The target is a DUF3006 domain-containing protein from Bacillota.

Target sequence: MTYIVDRIEGRLAVCEKEDGSFVDIPLDELPFGVKAGDVLSVKDNVINLDKVATKERKEKMNEIMKDMWE

Starting nanobody, numbered sequentially rather than by an antibody scheme: QVQLQESGGGLVAAGGSLRLSCAASGNIDDNTLVGWYRQAPGKERELVASIYLSFLTYYADSVKGRFTISRDNAKNTVYLAMASLKPEDTAVYYCAAASASRVRSRNAPPSEMEYWGQGTQVTVSS

Predicted complex (target, then binder):
């Protein structure tokens, strides 16, 4: 299960599921400091920040934005 | 609106097993936490187990390894499989549900629940 944080609203992370639909996840269920753009995965009954996937997504997004400004 | 109906309670000998069912009539979805709570005579209502996103679970320490919560989305039903029952498990068991916006985590106290079933009695004889 993979989730992408779309935005934070109060005590909730609004997250996109793999099928494109959205789910609200209470922040207390998530690692401290989760923010928009972070990739989350479920492992051993815990929701974790997928640091590798988050970094890869950010790098891909930076390349896209760089091309747009050129 | 959600309406919840428990079933499966009864009298069972210590060491025995029961499976409780909580049938929902209404919209329970991925944003809905469902929990089983129990209240023994003279005690406060307490969380036994909960399930969120159909797979994220919580269990009270007193029931870990003996109880299993599960959800069947096709039947809109949540189950509590209870094994190795003890006399101290004797209580009225309630199914409850709440939106994710109402709860802080899967470990949700009764005060965070929005909808309650009527309860089903479980009695474990020694």
């Amino acid at each position: 299960m993979t989730y992408i944080v779309d935005r934070i609203e109060g005590r909730l992370a609004v997250c996109e599921k793999e099928d494109g639909s959205f789910v609200d996840i209470p922040l207390d269920e998530l690692p401290f400091g989760v923010k928009a753009g972070d990739v989350l995965s479920v492992k051993d009954n815990v929701i974790n920040l997928d640091k590798v996937a988050t970094k890869e997504r950010k790098e891909k997004m930076n390349e896209i934005m760089k091309d747009m400004w050129e | 609106q959600v309406q919840l109906q428990e079933s499966g309670g009864g009298l069972v000998a210590a060491g025995g097993s029961l499976r409780l069912s909580c049938a929902a009539s209404g919209n329970i979805d991925d944003n809905t936490l469902v929990g089983w709570y129990r209240q023994a005579p003279g005690k406060e209502r307490e969380l036994v187990a909960s399930i969120y996103l159909s797979f994220l679970t919580y269990y009270a320490d007193s029931v870990k390894g003996r109880f299993t919560i599960s959800r069947d989305n096709a039947k809109n039903t949540v189950y509590l499989a209870m094994a190795s029952l003890k006399p101290e498990d004797t209580a009225v068991y309630y199914c409850a549900a709440a939106s994710a916006s109402r709860v802080r985590s899967r470990n949700a106290p009764p005060s965070e629940m929005e909808y309650w079933g009527q309860g089903t009695q479980v009695t474990v004889s020694s």

Every structure and every effect on binding below is a computed prediction, presumably a reasonable guess but never a measurement.

## Mutant 1: D30S/R104T

What is modeled here is D30S/R104T, and it appears to impair binding severely. In the starting nanobody, Asp30 in CDR1 forms a salt bridge with target Lys17, while Arg104 in CDR3 rests against the like-charged target Arg11. The mutant has no dependable pose. Removing a repulsion sounds helpful, so the lost salt bridge is the likelier culprit, though the pair cannot separate the two. The starting design remains the running best.

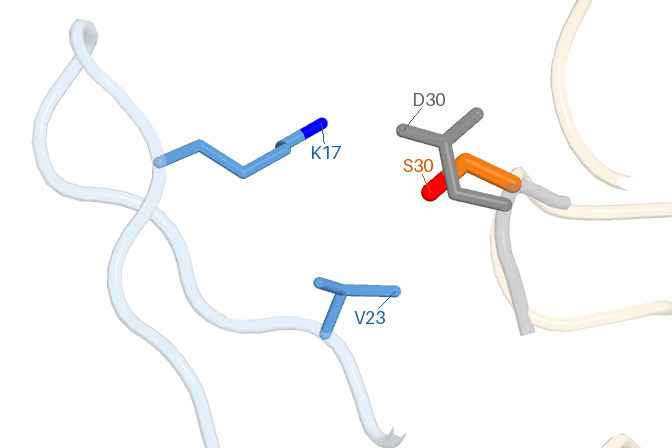
D30S overlaid on the earlier pose, with the old side chain in gray, the new one in orange, and target Lys17 and Val23 in blue. These views use one predicted model apiece and draw its polar contacts as dashes; a bond that most other predictions lack is treated as absent in the text.

## Mutant 2: L53R/R102D

In silico, L53R/R102D should lower affinity sharply. Binder Leu53 in CDR2 sits against target Val23, and binder Arg102 in CDR3 only grazes target Arg11. With both changed, the nanobody cannot be placed with confidence. Putting a charged arginine into a hydrophobic contact is a plausible cause, but the charge reversal at 102 may also contribute. Neither edit is kept.

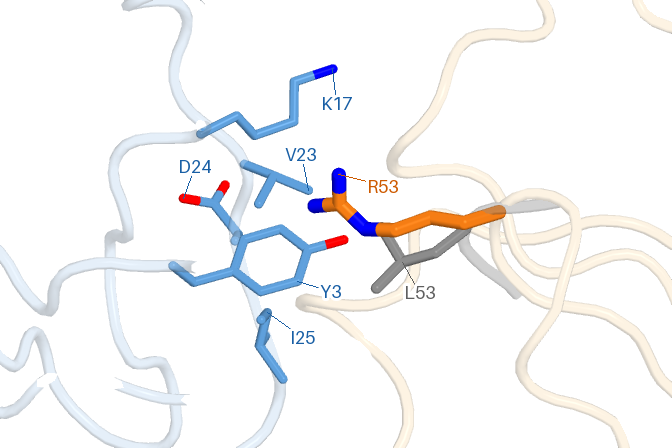
L53R overlaid on the earlier pose, near target Tyr3, Val23 and Ile25.

## Mutant 3: S105K

Carrying S105K, the binder is expected to attach about as firmly as before. Ser105 in CDR3 lies against target Glu29, and the lysine lies against target Asp28 instead. A positive charge beside two acids looks attractive, yet no salt bridge appears. One contact seems simply to replace another, and the edit is not carried forward.

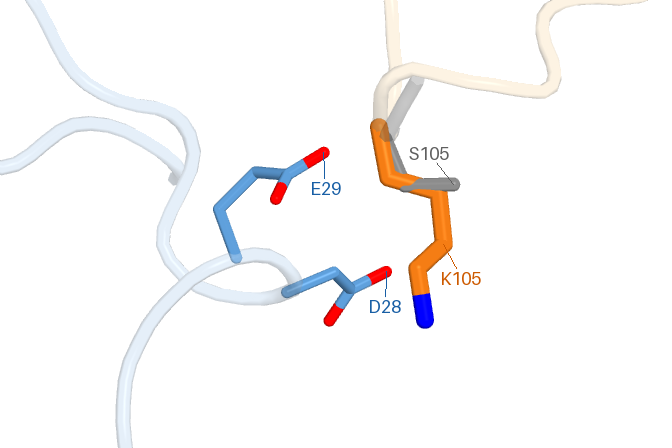
S105K beside target Asp28 and Glu29.

## Mutant 4: N31D/A100R

Once N31D/A100R is made, the predicted interaction is badly undermined. Binder Asn31 touches target Val23 and hydrogen-bonds to the backbone of target Asp24, while binder Ala100 fits against target Asp24 and Pro26. No reliable pose emerges for the mutant. An aspartate at 31 would lose the amide's hydrogen-bond donor and bring negative charge near an acid, and arginine may be too large for the alanine's spot. Either could be responsible, and both are dropped.

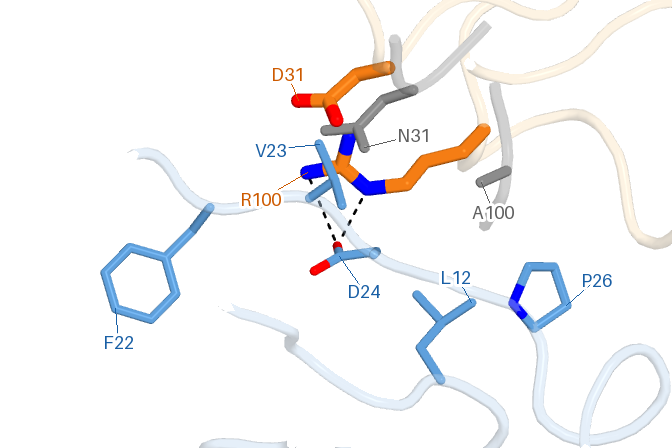
N31D/A100R with target Val23, Asp24 and Pro26.

## Mutant 5: S101D/R106L

For the S101D/R106L mutant, computed affinity declines steeply. Binder Ser101 only brushes target Arg11 and Leu12, but Arg106 is heavily engaged. It lies against target Glu29, holding it by a salt bridge and a backbone hydrogen bond, and it also hydrogen-bonds to the side chain and backbone of target Asn45. The mutant finds no convincing placement. Leucine cannot replace arginine's polar contacts, which makes R106L the main suspect, although S101D is not cleared.

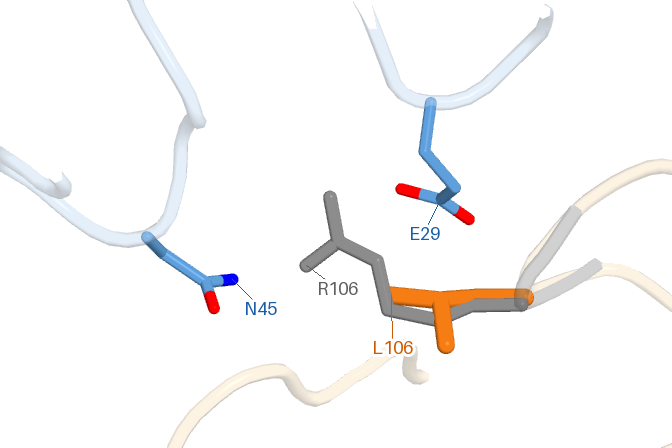
R106L overlaid on the earlier pose, next to target Glu29 and Asn45.

## Mutant 6: N31S

N31S improves predicted binding. Serine keeps this CDR1 position's hydrogen bond to the backbone of target Asp24 and gives up the asparagine's contact with target Val23. Meanwhile, binder Tyr52 in CDR2 gains a contact with target Ile25. One reading is that a shorter hydrogen-bond donor lets the neighboring loop settle more closely onto this target strand. The mutant becomes the running best, and N31S is carried forward.

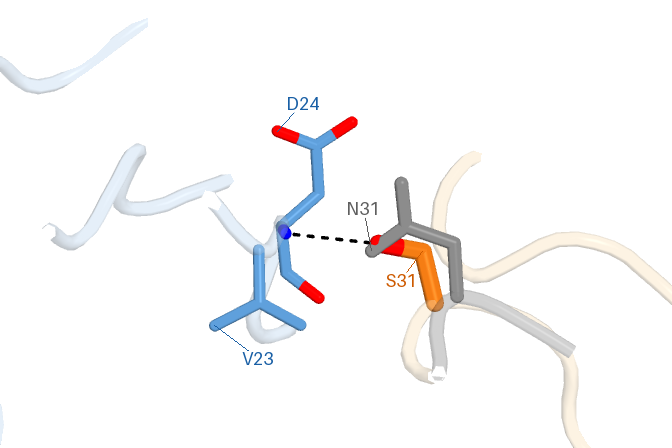
N31S alongside target Val23 and Asp24.

## Mutant 7: D30S/S105T

The pair modeled in this case is D30S/S105T, and it appears to do major harm to binding. In the running best, Asp30 still pairs with target Lys17, and Ser105 now scarcely reaches target Glu29. The mutant's position on the target is too uncertain to read new contacts. D30S is the edit it shares with mutant 1, which adds to the suspicion that the salt bridge matters. The pair is set aside.

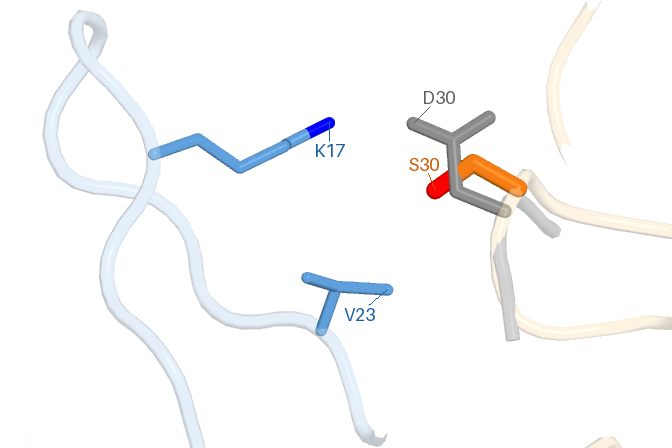
D30S superimposed on the earlier pose, with target Lys17 and Val23.

## Mutant 8: S101V/R104S

In silico, S101V/R104S should reduce affinity greatly. In the running best, Ser101 makes a backbone hydrogen bond to target Arg11, and Arg104 remains close to that same positive charge. The mutant yields no trustworthy complex. A backbone bond can in principle survive a substitution, but branched valine may reshape the loop that presents it. Serine at 104 could also be too small, so the cause stays open and neither edit is kept.

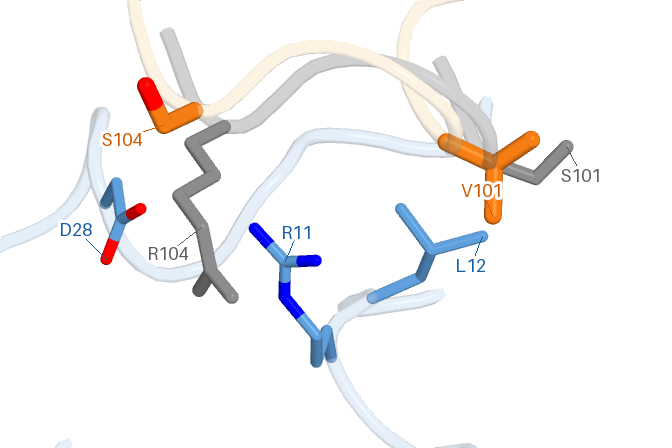
S101V/R104S near target Arg11, Leu12 and Asp28.

## Mutant 9: D30W

Carrying D30W, the binder is predicted to attach far less firmly. Tryptophan cannot make Asp30's salt bridge to target Lys17, and no clear binding pose remains. This time position 30 changes alone. Bulk may add to the damage, but both mutants with a small serine here also fare badly, so the missing negative charge is the simplest common explanation. Asp30 stays.

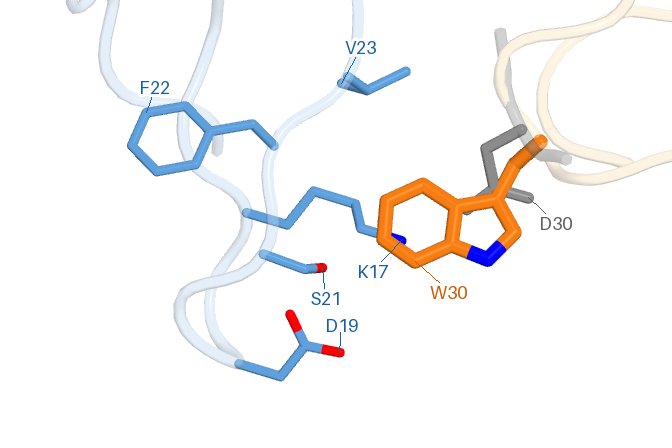
D30W overlaid on the earlier pose, among target Lys17, Asp19, Phe22 and Val23.

## Mutant 10: V103Y

Once V103Y is made, the modeled interaction is severely undermined. Val103 in CDR3 makes a backbone hydrogen bond to target Arg11, and with tyrosine there the nanobody has no well-defined placement. That contact alone does not explain the loss, since tyrosine has the same backbone. The large ring may crowd the interface or alter the loop's shape. Valine is retained.

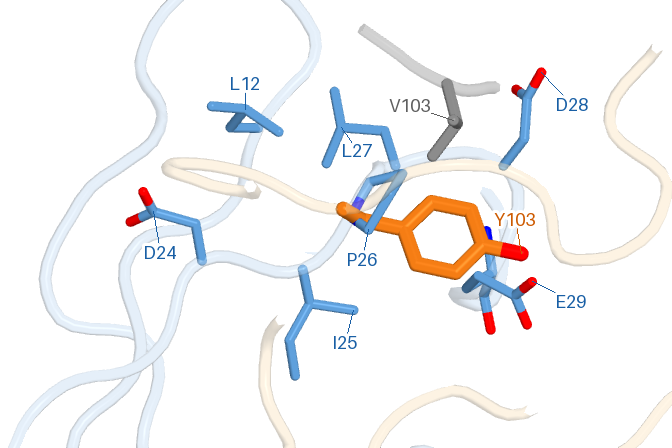
V103Y overlaid on the earlier pose, with target Leu12 and the stretch from Asp24 to Glu29.

## Mutant 11: S31H/R104Y

For the S31H/R104Y mutant, predicted affinity falls a long way. The edits replace binder Ser31, which bonds to the backbone of target Asp24, and binder Arg104, the neighbor of target Arg11. The resulting pose is too doubtful to interpret. Since shrinking residue 31 helps, a histidine ring may be too big there, though tyrosine at 104 could also fit poorly. The running best is unchanged.

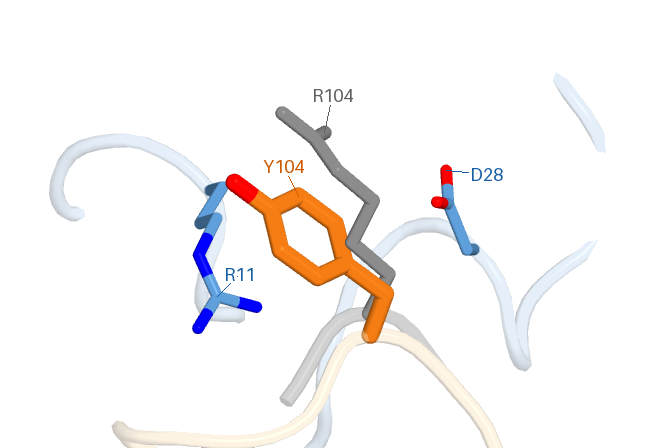
R104Y with target Arg11 and Asp28.

## Mutant 12: L53I

L53I weakens computed binding. Binder Leu53 contacts target Val23, and isoleucine keeps that contact while also reaching target Ile25, so the contacts do not account for the decline. Isoleucine branches closer to the backbone and may sit less comfortably on this hydrophobic patch. Touching more of the target need not mean a better fit, and Leu53 stays.

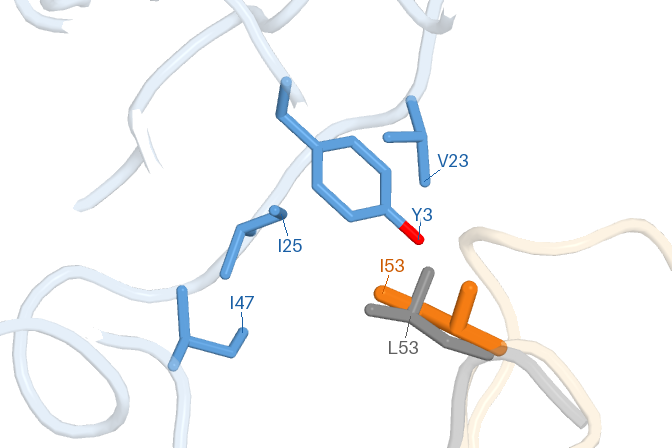
L53I among target Tyr3, Val23, Ile25 and Ile47.

## Mutant 13: R102K/S105T

What is modeled here is R102K/S105T, and it appears to enhance binding. Binder Lys102 only skims target Arg11, as the arginine does. The visible change is at 105, where serine hardly meets target Glu29 but threonine nestles against both Asp28 and Glu29. Its extra methyl group may fill space beside this helical segment, although neither edit is tested alone. The result also points toward D30S as the problem in mutant 7. Both edits join N31S in the running best.

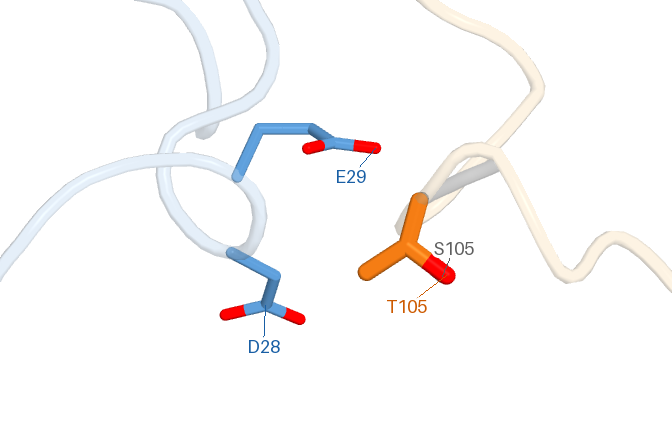
S105T beside target Asp28 and Glu29.

## Mutant 14: R106L

In silico, R106L should lower affinity drastically. Binder Arg106 still links target Glu29 and Asn45 in the running best, and with leucine no credible pose is found. Unlike mutant 5, this one isolates the edit, which is enough by itself for a large predicted loss. A hydrophobic side chain apparently cannot stand in for arginine's charge and hydrogen bonds, so it is discarded.

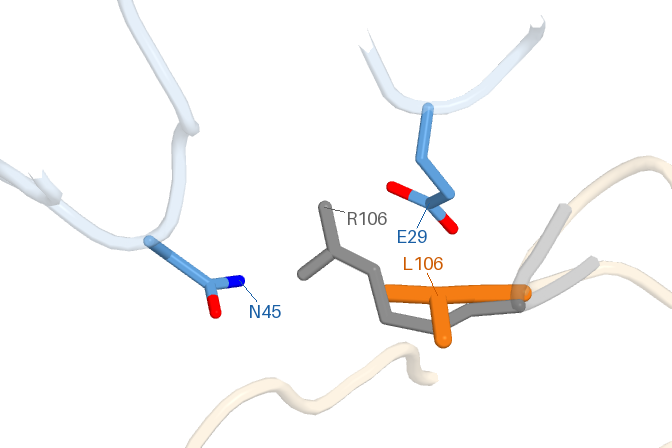
R106L superimposed on the earlier pose, with target Glu29 and Asn45.

## Mutant 15: R106G

Carrying R106G, the binder is expected to hold on much less firmly. Glycine removes the side chain that reaches target Glu29 and Asn45, and again the complex is poorly defined. If leucine merely caused a clash, glycine might relieve it. The loss with both suggests that arginine's own interactions are what count, and Arg106 stays.

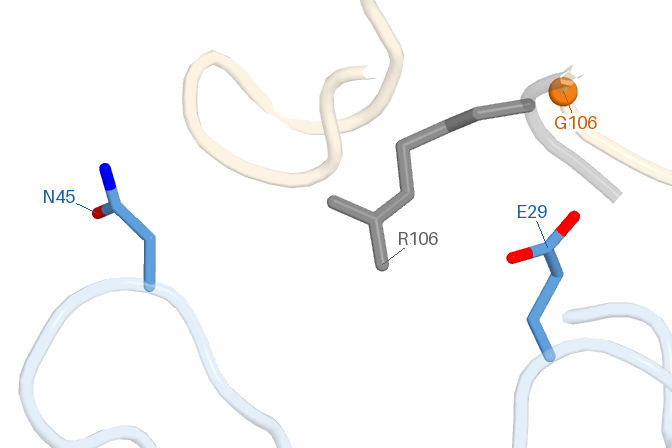
R106G near target Glu29 and Asn45.

## Mutant 16: F55I/R104H

Once F55I/R104H is made, the predicted interaction is strengthened. In CDR2, Phe55 leans on target Met1 and Val42, while isoleucine keeps only Val42. In CDR3, Arg104 has by now shifted to form a salt bridge with target Asp28. Histidine gives up that bridge but still touches Asp28, and it both rests against and hydrogen-bonds to target Arg11. A mostly neutral, polar ring may suit a spot between opposite charges, though the gain cannot be assigned to either edit alone. Both are kept.

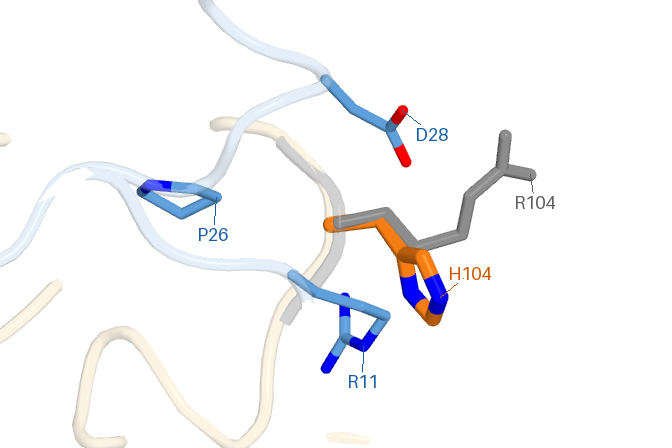
R104H with target Arg11, Pro26 and Asp28.

## What this target wants

The best design overall carries N31S/F55I/R102K/R104H/S105T. It is predicted to bind far better than the starting nanobody, and its interface is modeled with confidence.

Final sequence: QVQLQESGGGLVAAGGSLRLSCAASGNIDDSTLVGWYRQAPGKERELVASIYLSILTYYADSVKGRFTISRDNAKNTVYLAMASLKPEDTAVYYCAAASASKVHTRNAPPSEMEYWGQGTQVTVSS

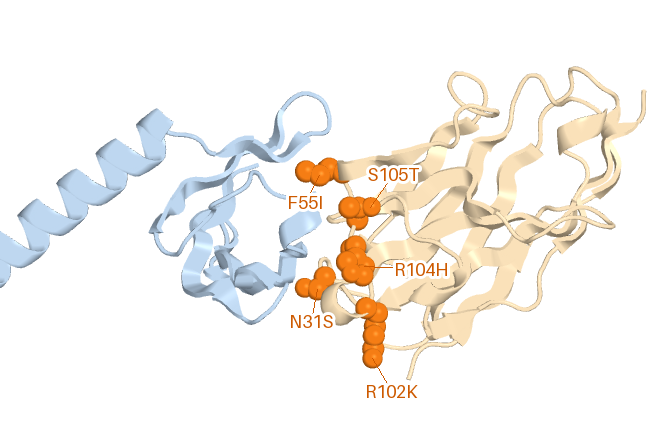
The whole final complex, with the target in pale blue, the binder in pale orange and the side chains that differ from the start as orange spheres.

The predictions favor two charged anchors on the binder: an aspartate at 30 for target Lys17, and an arginine at 106 for target Glu29 and Asn45. Along the target strand from Val23 to Pro26, they favor a small hydrogen-bond donor at binder position 31 and leucine over isoleucine at 53, with Tyr52 and the compact Ala100 completing the fit. Binder Ile55 and Leu56 supply hydrophobic contact around target Val42 and Ile47, and binder Thr57 adds a backbone hydrogen bond to target Asn45.

In CDR3, the favored arrangement has Ser101 and Val103 making backbone hydrogen bonds to target Arg11, His104 spanning target Arg11 and Asp28, and Thr105 resting on that same aspartate. Ile55, Lys102, His104 and Thr105 all arrive in pairs, so their individual value is uncertain.

The clearest things to avoid, going by the predictions, are removing either charged anchor and putting a large ring at 103. Paired edits also cast doubt on bulk or negative charge at 31, arginine at 53 or 100, and replacing Ser101. Overall, the models favor keeping the anchors intact and making modest changes of size and polarity around them.